# Reading a minibinder interface on an HTH cro/C1-type domain-containing protein

The starting design was an 87-residue helical minibinder, modelled against a patch of loops and strands on an HTH cro/C1-type domain-containing protein.

Target sequence: MVLADASLDLIGSRLKSWRQKRGMTLDELSAATDISASTISRLESGKRAPNLELVVPIARALRLELDDLVPRSVPDPRVPRITKRVGEVTYVSLSPDSSPVQTYKVTLPATPPGTLVVPELRVHDGYEWLYVLDGRLRLVLGEHDVVLGPGEAAEFDTRTPHWLAASGIGPVDLLTIFSKEGKRIHLRARPTPSGNNN

Starting binder: GGGPGGKPLTAEEALDFANSLISKMKNAKSDKEFLSYNRLFLYLARSMNKKKAAELAKEVKEPVKRGDKEAIIKIAEKFRDYLRSLV

The predicted pose of the binder on its target:
Amino acid sequence: MVLADASLDLIGSRLKSWRQKRGMTLDELSAATDISASTISRLESGKRAPNLELVVPIARALRLELDDLVPRSVPDPRVPRITKRVGEVTYVSLSPDSSPVQTYKVTLPATPPGTLVVPELRVHDGYEWLYVLDGRLRLVLGEHDVVLGPGEAAEFDTRTPHWLAASGIGPVDLLTIFSKEGKRIHLRARPTPSGNNN
Amino acid sequence: GGGPGGKPLTAEEALDFANSLISKMKNAKSDKEFLSYNRLFLYLARSMNKKKAAELAKEVKEPVKRGDKEAIIKIAEKFRDYLRSLV
């Protein structure tokens, strides 16, 4: 496996820094890894590209975890605002696509007056937490058919049959958190989204 | 989440839910509670097979009007047997 871009340039200098912190000479690290001191020196100076055949033995000899080798820069915390429509439902992304926990602002459309709304139960893998920002939510979940108003929340395993709709004349706005792994989201530890093929 | 996401229930998932709803109907403590479980059963049926659900809804109409809980449960059990045949 080849590490790409600017991270490659920094791995060597980080390995050198850790070797020095551990008080090891190039010769001592060479003996511990069976990698020539010349090769280790070139790797540390950026004259040799890192690869797993070199990095793994060196990291083991220095007693490092993978996180010790990756530069600790703080990425831009702002999430690009991406809006997606699925039918009449609007999703605004509140987390990056790469996040293991997907967070959305979801707007469910108003139910037109006189329209018979019949739930069509669905399931998907994952675990969901939701919070009503505005409007009223009808939630059908397993044996429950309830209405939630602003400030109220629900938490459920999405493999339970469920269906959500606005309950009233106006739309409903939700914050949703969804985890694909199907694990319960622990709000006290960290405050993930619905199944959707993004 | 909510909205149009997700997938239809499998026959096994629907069978488990049907069994749970029938048990709740048998143990319901009030007519209101019983009828809410029957309504949820109709939603389940429609989610699985719209034509058979329409037949189920027609079959339960008169028993619901006369409060015949045993008839309603027997009709639900027939639909559950249909689900079992799909597993």
């Amino acid at each position: 496996m080849v590490l790409a871009d600017a991270s490659l340039d920094l791995i060597g200098s980080r390995l050198k820094s850790w070797r020095q912190k551990r008080g090891m000479t190039l010769d001592e690290l060479s003996a511990a890894t069976d990698i020539s001191a010349s090769t280790i020196s070139r790797l540390e100076s950026g004259k040799r590209a890192p690869n797993l055949e070199l990095v793994v033995p060196i990291a083991r000899a220095l007693r490092l975890e993978l996180d010790d080798l990756v530069p600790r820069s703080v990425p831009d915390p702002r999430v690009p605002r991406i809006t997606k429509r699925v039918g009449e439902v609007t999703y605004v992304s509140l987390s990056p696509d790469s996040s293991p926990v997907q967070t959305y602002k979801v707007t469910l459309p108003a139910t037109p007056p006189g329209t018979l709304v019949v739930p069509e139960l669905r399931v998907h893998d994952g675990y969901e937490w939701l919070y009503v920002l505005d409007g009223r939510l009808r939630l059908v979940l397993g044996e429950h058919d309830v209405v939630l108003g602003p400030g109220e929340a629900a938490e459920f395993d999405t493999r339970t049959p469920h269906w959500l709709a606005a309950s009233g004349i106006g739309p409903v706005d939700l914050l949703t958190i969804f985890s694909k792994e199907g694990k319960r989201i622990h709000l006290r530890a960290r405050p993930t989204p619905s199944g959707n093929n993004n | 989440g909510g909205g149009p996401g997700g997938k239809p229930l499998t026959a096994e998932e629907a069978l488990d839910f049907a069994n749970s709803l029938i048990s709740k109907m048998k143990n319901a403590k009030s007519d209101k509670e019983f009828l809410s479980y029957n309504r949820l059963f109709l939603y389940l049926a429609r989610s699985m097979n719209k034509k058979k659900a329409a037949e189920l809804a027609k079959e339960v109409k008169e028993p619901v009007k006369r409060g015949d809980k045993e008839a309603i449960i027997k009709i639900a059990e027939k639909f559950r047997d249909y689900l079992r045949s799909l597993v």

All structures and effects on binding described here are computed estimates, not measurements.

The binder's N-terminal loop ran along the target, with backbone hydrogen bonds from G1 to target H162 and from K7 to target V123. Binder L9 lay against target L121, R122, V123 and P161. From helix 1, F17 met target L121, G142 and P161, and K24 formed a salt bridge with target E143.

On helix 2, R39 paired with target D145 while sitting near the like-charged target R138, and L40 rested on target E143. Binder Y43 covered target V118 and P119 and hydrogen-bonded to R138. Farther along, binder R46 touched target V118, and binder S47 hydrogen-bonded to the backbone of target L121.

Each trial changed the baseline, meaning the best design up to that point, and was compared with it.

## 1. G6V/S20R

Binder G6, in the loop, grazed target R122, V123 and H124, while S20 on helix 1 had no consistent partner. In our computational screen, G6V/S20R was predicted to weaken binding.

The variant could not be placed reliably on the target. Valine may have restricted a backbone that needed glycine's freedom, or arginine may have crowded the interface, but the two effects were not separated.

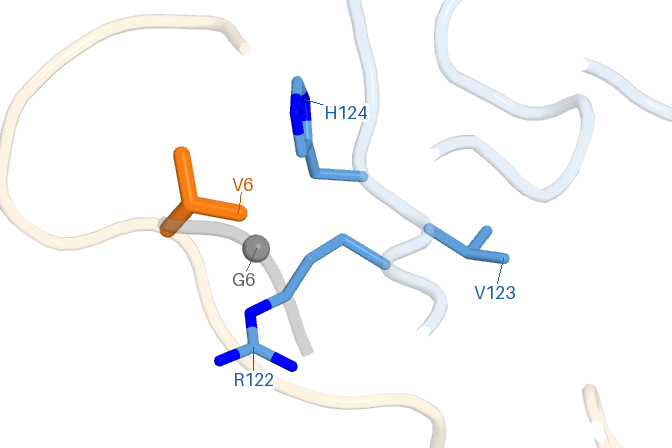
G6V beside target R122, V123 and H124, with the old side chain in gray, the new one in orange and target residues in blue. Only one of the repeated predictions is pictured each time, with dashes for its possible hydrogen bonds; some don't hold up in repeat predictions, and the text doesn't count them.

## 2. E13Q

Binder E13, on helix 1, made only glancing contact with target V123. In predicted binding, the E13Q variant was greatly improved, and it became the baseline.

Q13 touched V123 just as lightly, so contacts did not explain the gain. Glutamine is about the size of glutamate but neutral, which suggests that a negative charge was unfavorable at this position.

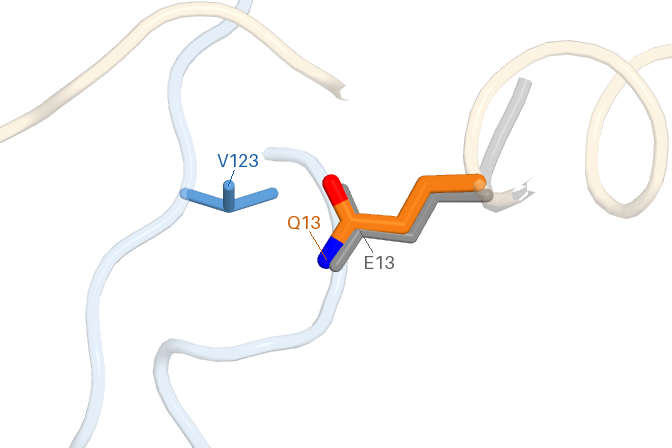
E13Q with target V123.

## 3. R46H

Binder R46, on helix 2, leaned on target V118. Against the baseline, the R46H variant won on predicted affinity and was carried forward.

H46 kept the V118 contact, while target E120 gained packing from binder S47 and a salt bridge with binder K50. A compact, mostly neutral ring may suit valine better than a long charged side chain does, letting this end of the helix settle nearer E120.

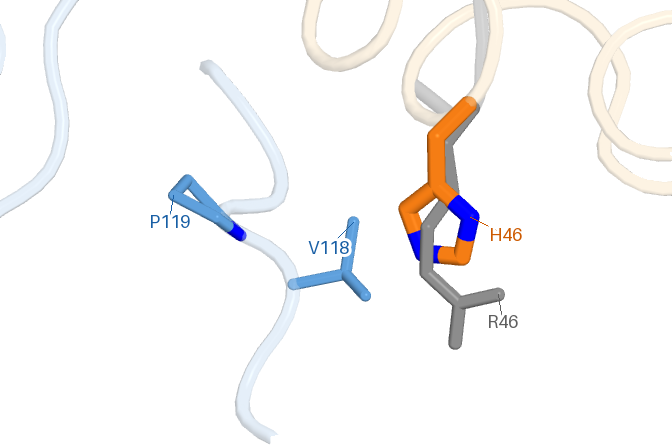
R46H with target V118 and P119.

## 4. G2P/P8K

In the binder's loop, G2 skimmed target Y91, E128, H162 and L164, and P8 rested against target R122. In the model, G2P/P8K looked like neither a better nor a worse binder than the baseline.

P2 made a backbone hydrogen bond to target Y91 and packed against V106 and L164, whereas K8 only brushed target R122 and V123. A gain and a loss may have cancelled, or neither may have mattered much.

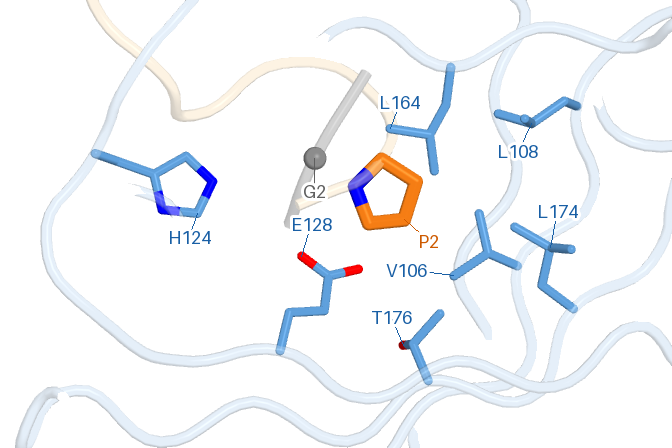
G2P among target V106, L108, H124, E128, L164, L174 and T176.

## 5. Y37L

Binder Y37, on helix 2, lay against target E143. The Y37L variant was predicted to associate with the target about as readily as the baseline.

The smaller leucine scarcely reached E143. Since that loss had no evident cost, the aromatic ring probably contributed little.

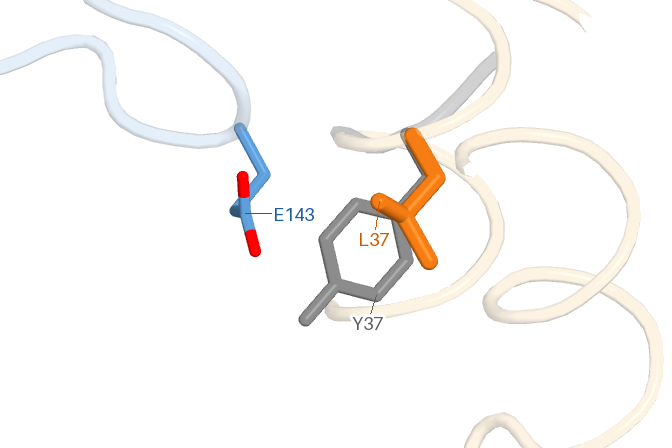
Y37L with target E143.

## 6. G2N

This change gave a polar side chain to binder G2, which lay loosely by target Y91, E128, H162 and L164. Our screen predicted that G2N would leave binding essentially unchanged.

N2 packed against target L164 and hydrogen-bonded to its backbone. Holding a flexible terminus in place costs entropy, which may have offset the new contacts.

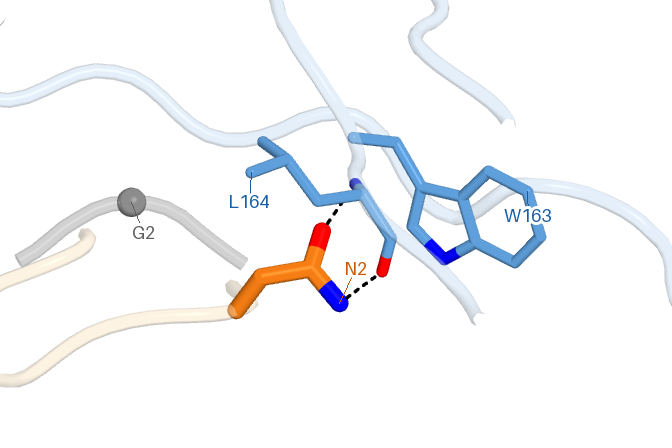
G2N with target W163 and L164, the old binder laid onto the new pose.

## 7. L9K/K24H

Binder L9 nestled among target L121, R122, V123 and P161, and binder K24 formed a salt bridge with target E143. Computed binding was severely impaired in the L9K/K24H variant.

No dependable bound arrangement emerged. Lysine at position 9 would bring a charge into a largely nonpolar site beside target R122, and histidine at 24 would probably lose the salt bridge. This trial alone could not divide the blame.

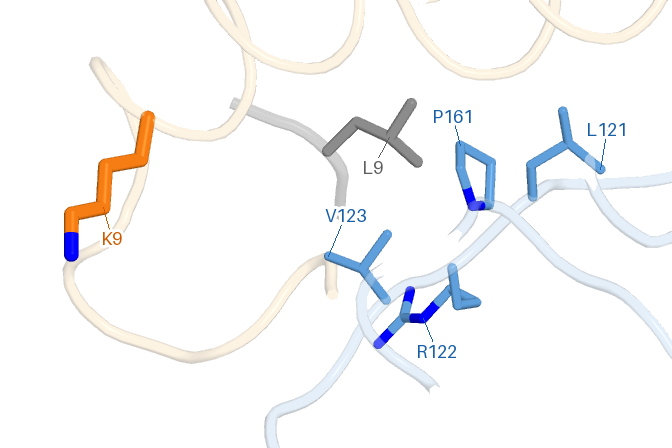
L9K with target L121, R122, V123 and P161, the variant laid onto the earlier design's pose.

## 8. G2S/L44V

Binder G2 had faint contacts around target Y91 and E128, and L44 on helix 2 just reached target L121. Against the baseline, G2S/L44V lost on predicted affinity.

S2 hydrogen-bonded to target Y91 and E128 and packed against T176. V44 still grazed target L121, but binder L9 lost its packing against target V123. Because other replacements at position 2 had been tolerated, suspicion fell on valine, which is smaller than leucine and less favorable in helices. Serine could also have pulled the loop out of place.

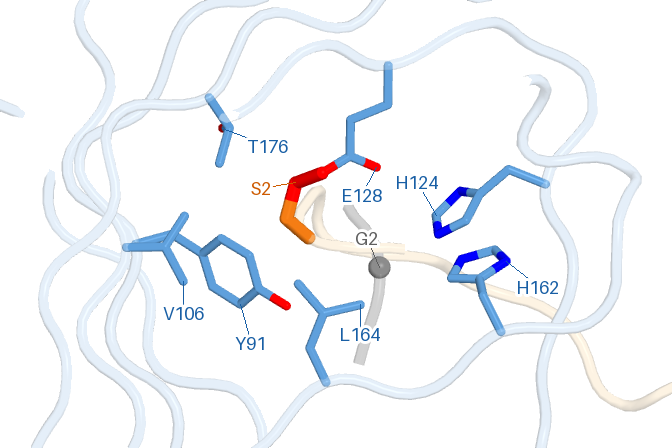
G2S among target Y91, V106, H124, E128, H162, L164 and T176.

## 9. K24S/L40I

Binder K24 and L40 both lay against target E143, the lysine also pairing with its charge. In the model, K24S/L40I looked like a better binder than the baseline, and both changes were kept.

S24 hydrogen-bonded to E143, and I40 spread across target E143, H144 and D145. Binder S20 also gained a hydrogen bond to E143, and binder Y43 reached target V140. Isoleucine branches closer to the backbone than leucine and may have fitted this strand more closely, although the pair alone could not show which change helped.

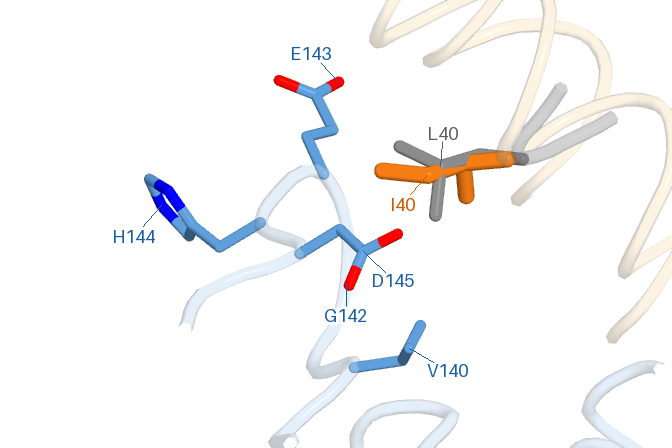
L40I with target V140, G142, E143, H144 and D145.

## 10. L9A

This change shortened binder L9, which sat among target L121, R122, V123 and P161. The L9A variant was predicted to associate far less readily than the baseline.

The binder adopted a different pose, with A9 against target L8. A methyl group apparently could not fill the original site, implying that leucine served as a hydrophobic anchor. Its loss could also have accounted for trial 7.

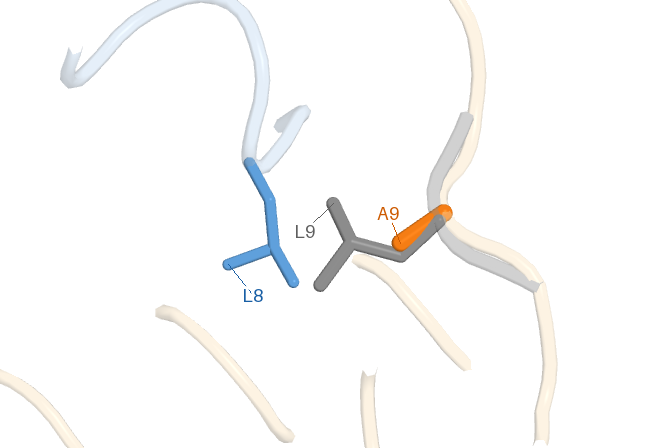
L9A with target L8, the old binder laid onto the new pose.

## 11. Q13I

Binder Q13 lay just within reach of target V123. In the computational screen, Q13I was predicted to leave binding about the same, so glutamine stayed.

I13 packed against target P161 with no clear benefit. That a polar and a nonpolar residue served equally well supported the idea that the gain in trial 2 came from removing the negative charge.

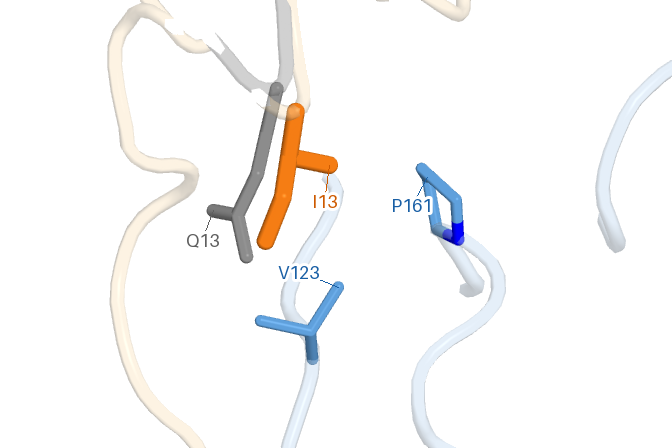
Q13I with target V123 and P161.

## 12. P4M/G5N

In the binder's loop, P4 lightly touched target Y91, and G5 brushed target V123 and H124. Modelled binding was greatly impaired in the P4M/G5N variant.

Its placement was too uncertain for contacts to be read. Proline restricts the backbone and glycine permits unusual angles, so replacing both may have altered the shape of the loop leading to binder K7 and L9.

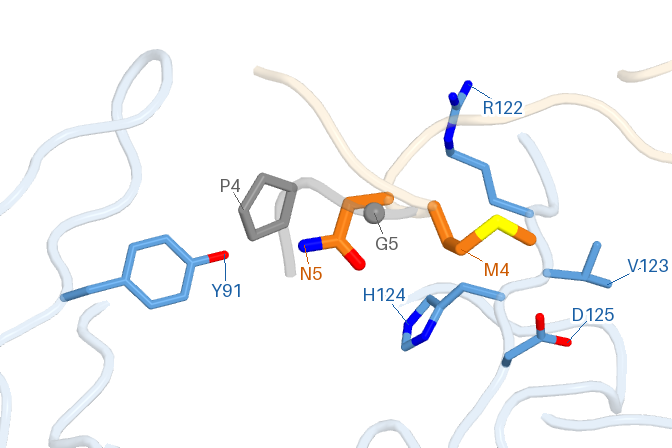
P4M/G5N with target Y91, R122, V123, H124 and D125, the variant laid onto the earlier design's pose.

## 13. D16R

Binder D16, on helix 1, had no lasting contact with the target. Against the baseline, D16R roughly tied on predicted affinity.

R16 found no partner either. Reversing a charge just one helical turn from position 13 did little, so the effect there was probably local and not a matter of the binder's net charge.

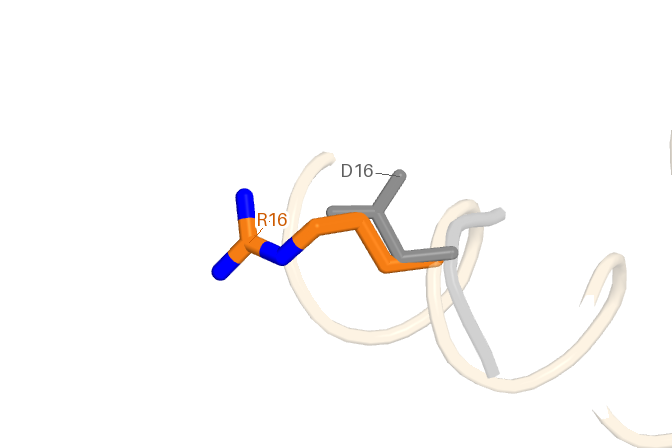
D16R, with no target residue close enough to be drawn.

## 14. G5P

Binder G5 sat at the fringe of target V123 and H124. The modelled G5P variant looked about as good a binder as the baseline.

P5 grazed target H124, while binder G1 gained a backbone hydrogen bond to target Y91 and binder P4 met target F178. The loop apparently did not need glycine's flexibility at position 5.

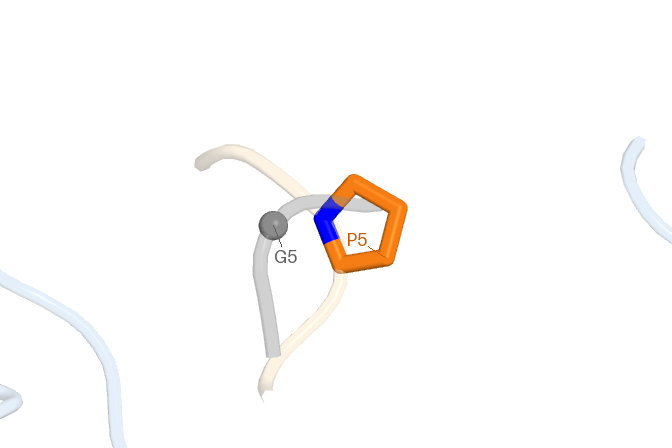
G5P, with no target residue near enough to be drawn.

## 15. G5F/E33Q

Binder G5 only skirted target V123 and H124, and E33 on helix 2 had no regular partner. The G5F/E33Q variant was expected to associate about as readily as the baseline.

F5 lay against target V86 and Y91, and Q33 remained unengaged. Tolerance of both proline and phenylalanine at position 5 made P4M the likelier problem in trial 12, although an effect peculiar to asparagine, or to the pair, remained possible.

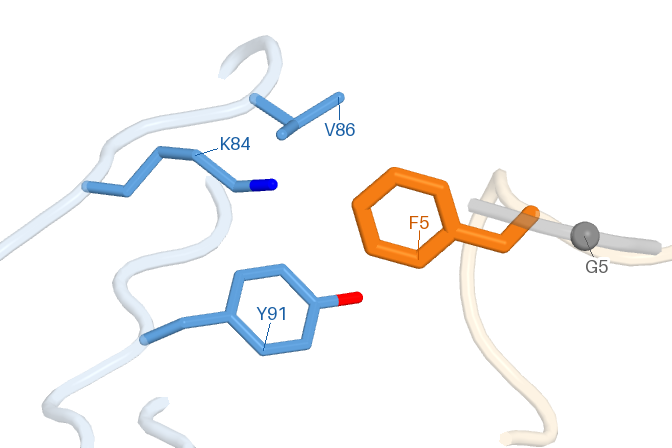
G5F with target K84, V86 and Y91.

## 16. L44R

Binder L44 made only marginal contact with target L121. In our screen, L44R was predicted to weaken binding sharply.

R44 packed against L121 and hydrogen-bonded to the backbone of target G142. However, binder F17 lost its packing with those same residues, and binder Y43 lost target V140. The long, charged side chain seems to have made its contacts by displacing more valuable hydrophobic ones.

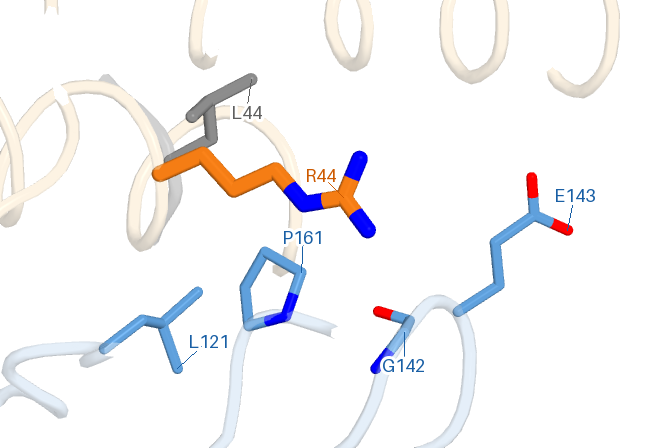
L44R with target L121, G142, E143 and P161.

## 17. S24K

Binder S24 hydrogen-bonded to target E143, and this change restored the original lysine while keeping I40. Predicted binding was essentially unchanged, and serine stayed.

K24 regained its packing and salt bridge with E143, while binder S20 lost its hydrogen bond to that residue. With the two arrangements about equivalent, L40I was the likely source of the gain in trial 9.

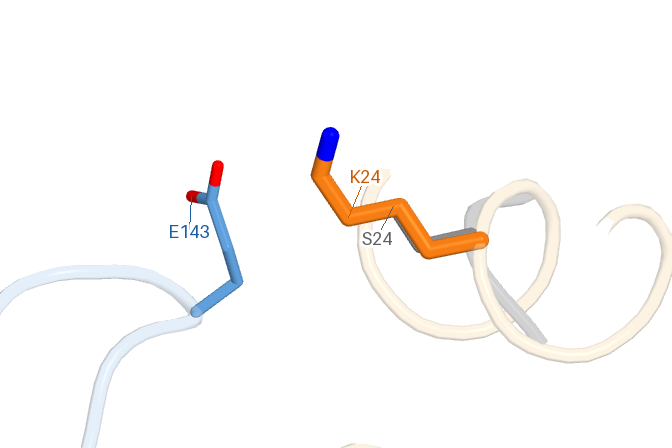
S24K with target E143.

## 18. P8K

In this baseline, binder P8 touched target R122 and V123 only lightly. The P8K variant about tied with the baseline on computed affinity.

K8 made the same faint contacts. In agreement with trial 4, this side chain seemed to matter little, despite lying next to L9.

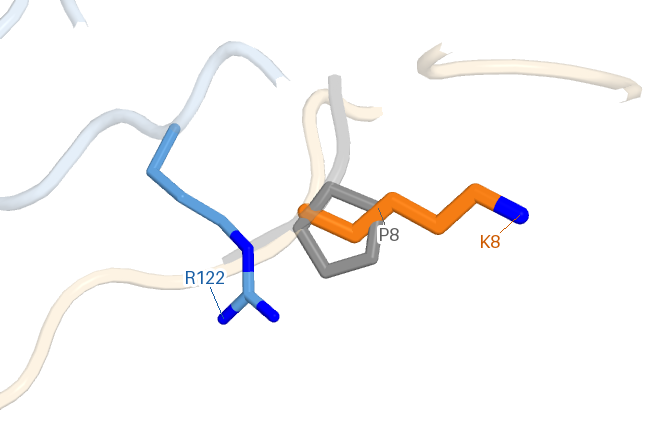
P8K with target R122.

## The resulting design and what the target wants

The best design was E13Q/K24S/L40I/R46H, the baseline since trial 9. It was predicted to bind far better than the start, and its interface was modelled with confidence.

Final binder: GGGPGGKPLTAEQALDFANSLISSMKNAKSDKEFLSYNRIFLYLAHSMNKKKAAELAKEVKEPVKRGDKEAIIKIAEKFRDYLRSLV

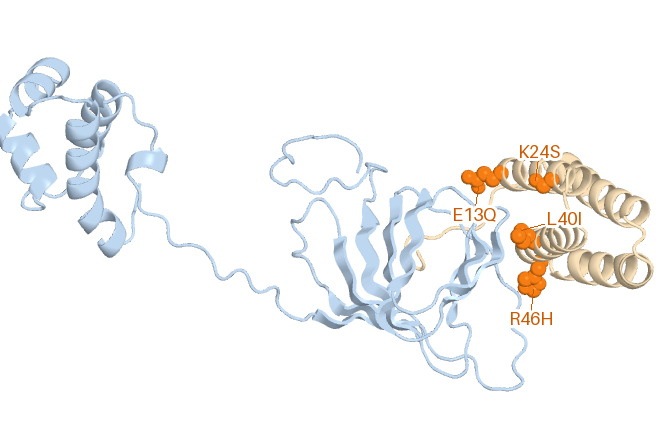
The whole final complex, with the target in pale blue, the binder in pale orange and side chains that differ from the start as orange spheres.

The predictions favor hydrophobic packing around target L121, V123 and P161. Binder L9 appears to anchor it, supported by F17 and by the backbone pairing of K7 with target V123. Leucine is also preferred at binder position 44, probably because it leaves F17 and Y43 room to pack.

Around that center, they favor a neutral residue at binder position 13, isoleucine at 40 against target E143 to D145, and histidine at 46 against target V118, with binder S47 and K50 engaging target E120. Either serine or lysine at position 24 can partner target E143.

They argue against shrinking or charging binder L9, placing glutamate at 13 or arginine at 44, and making the paired changes P4M/G5N, G6V/S20R or G2S/L44V. Extra contacts from binder positions 2 and 5 brought no predicted benefit, so preserving the central packing appears to matter more than adding contacts at the edge.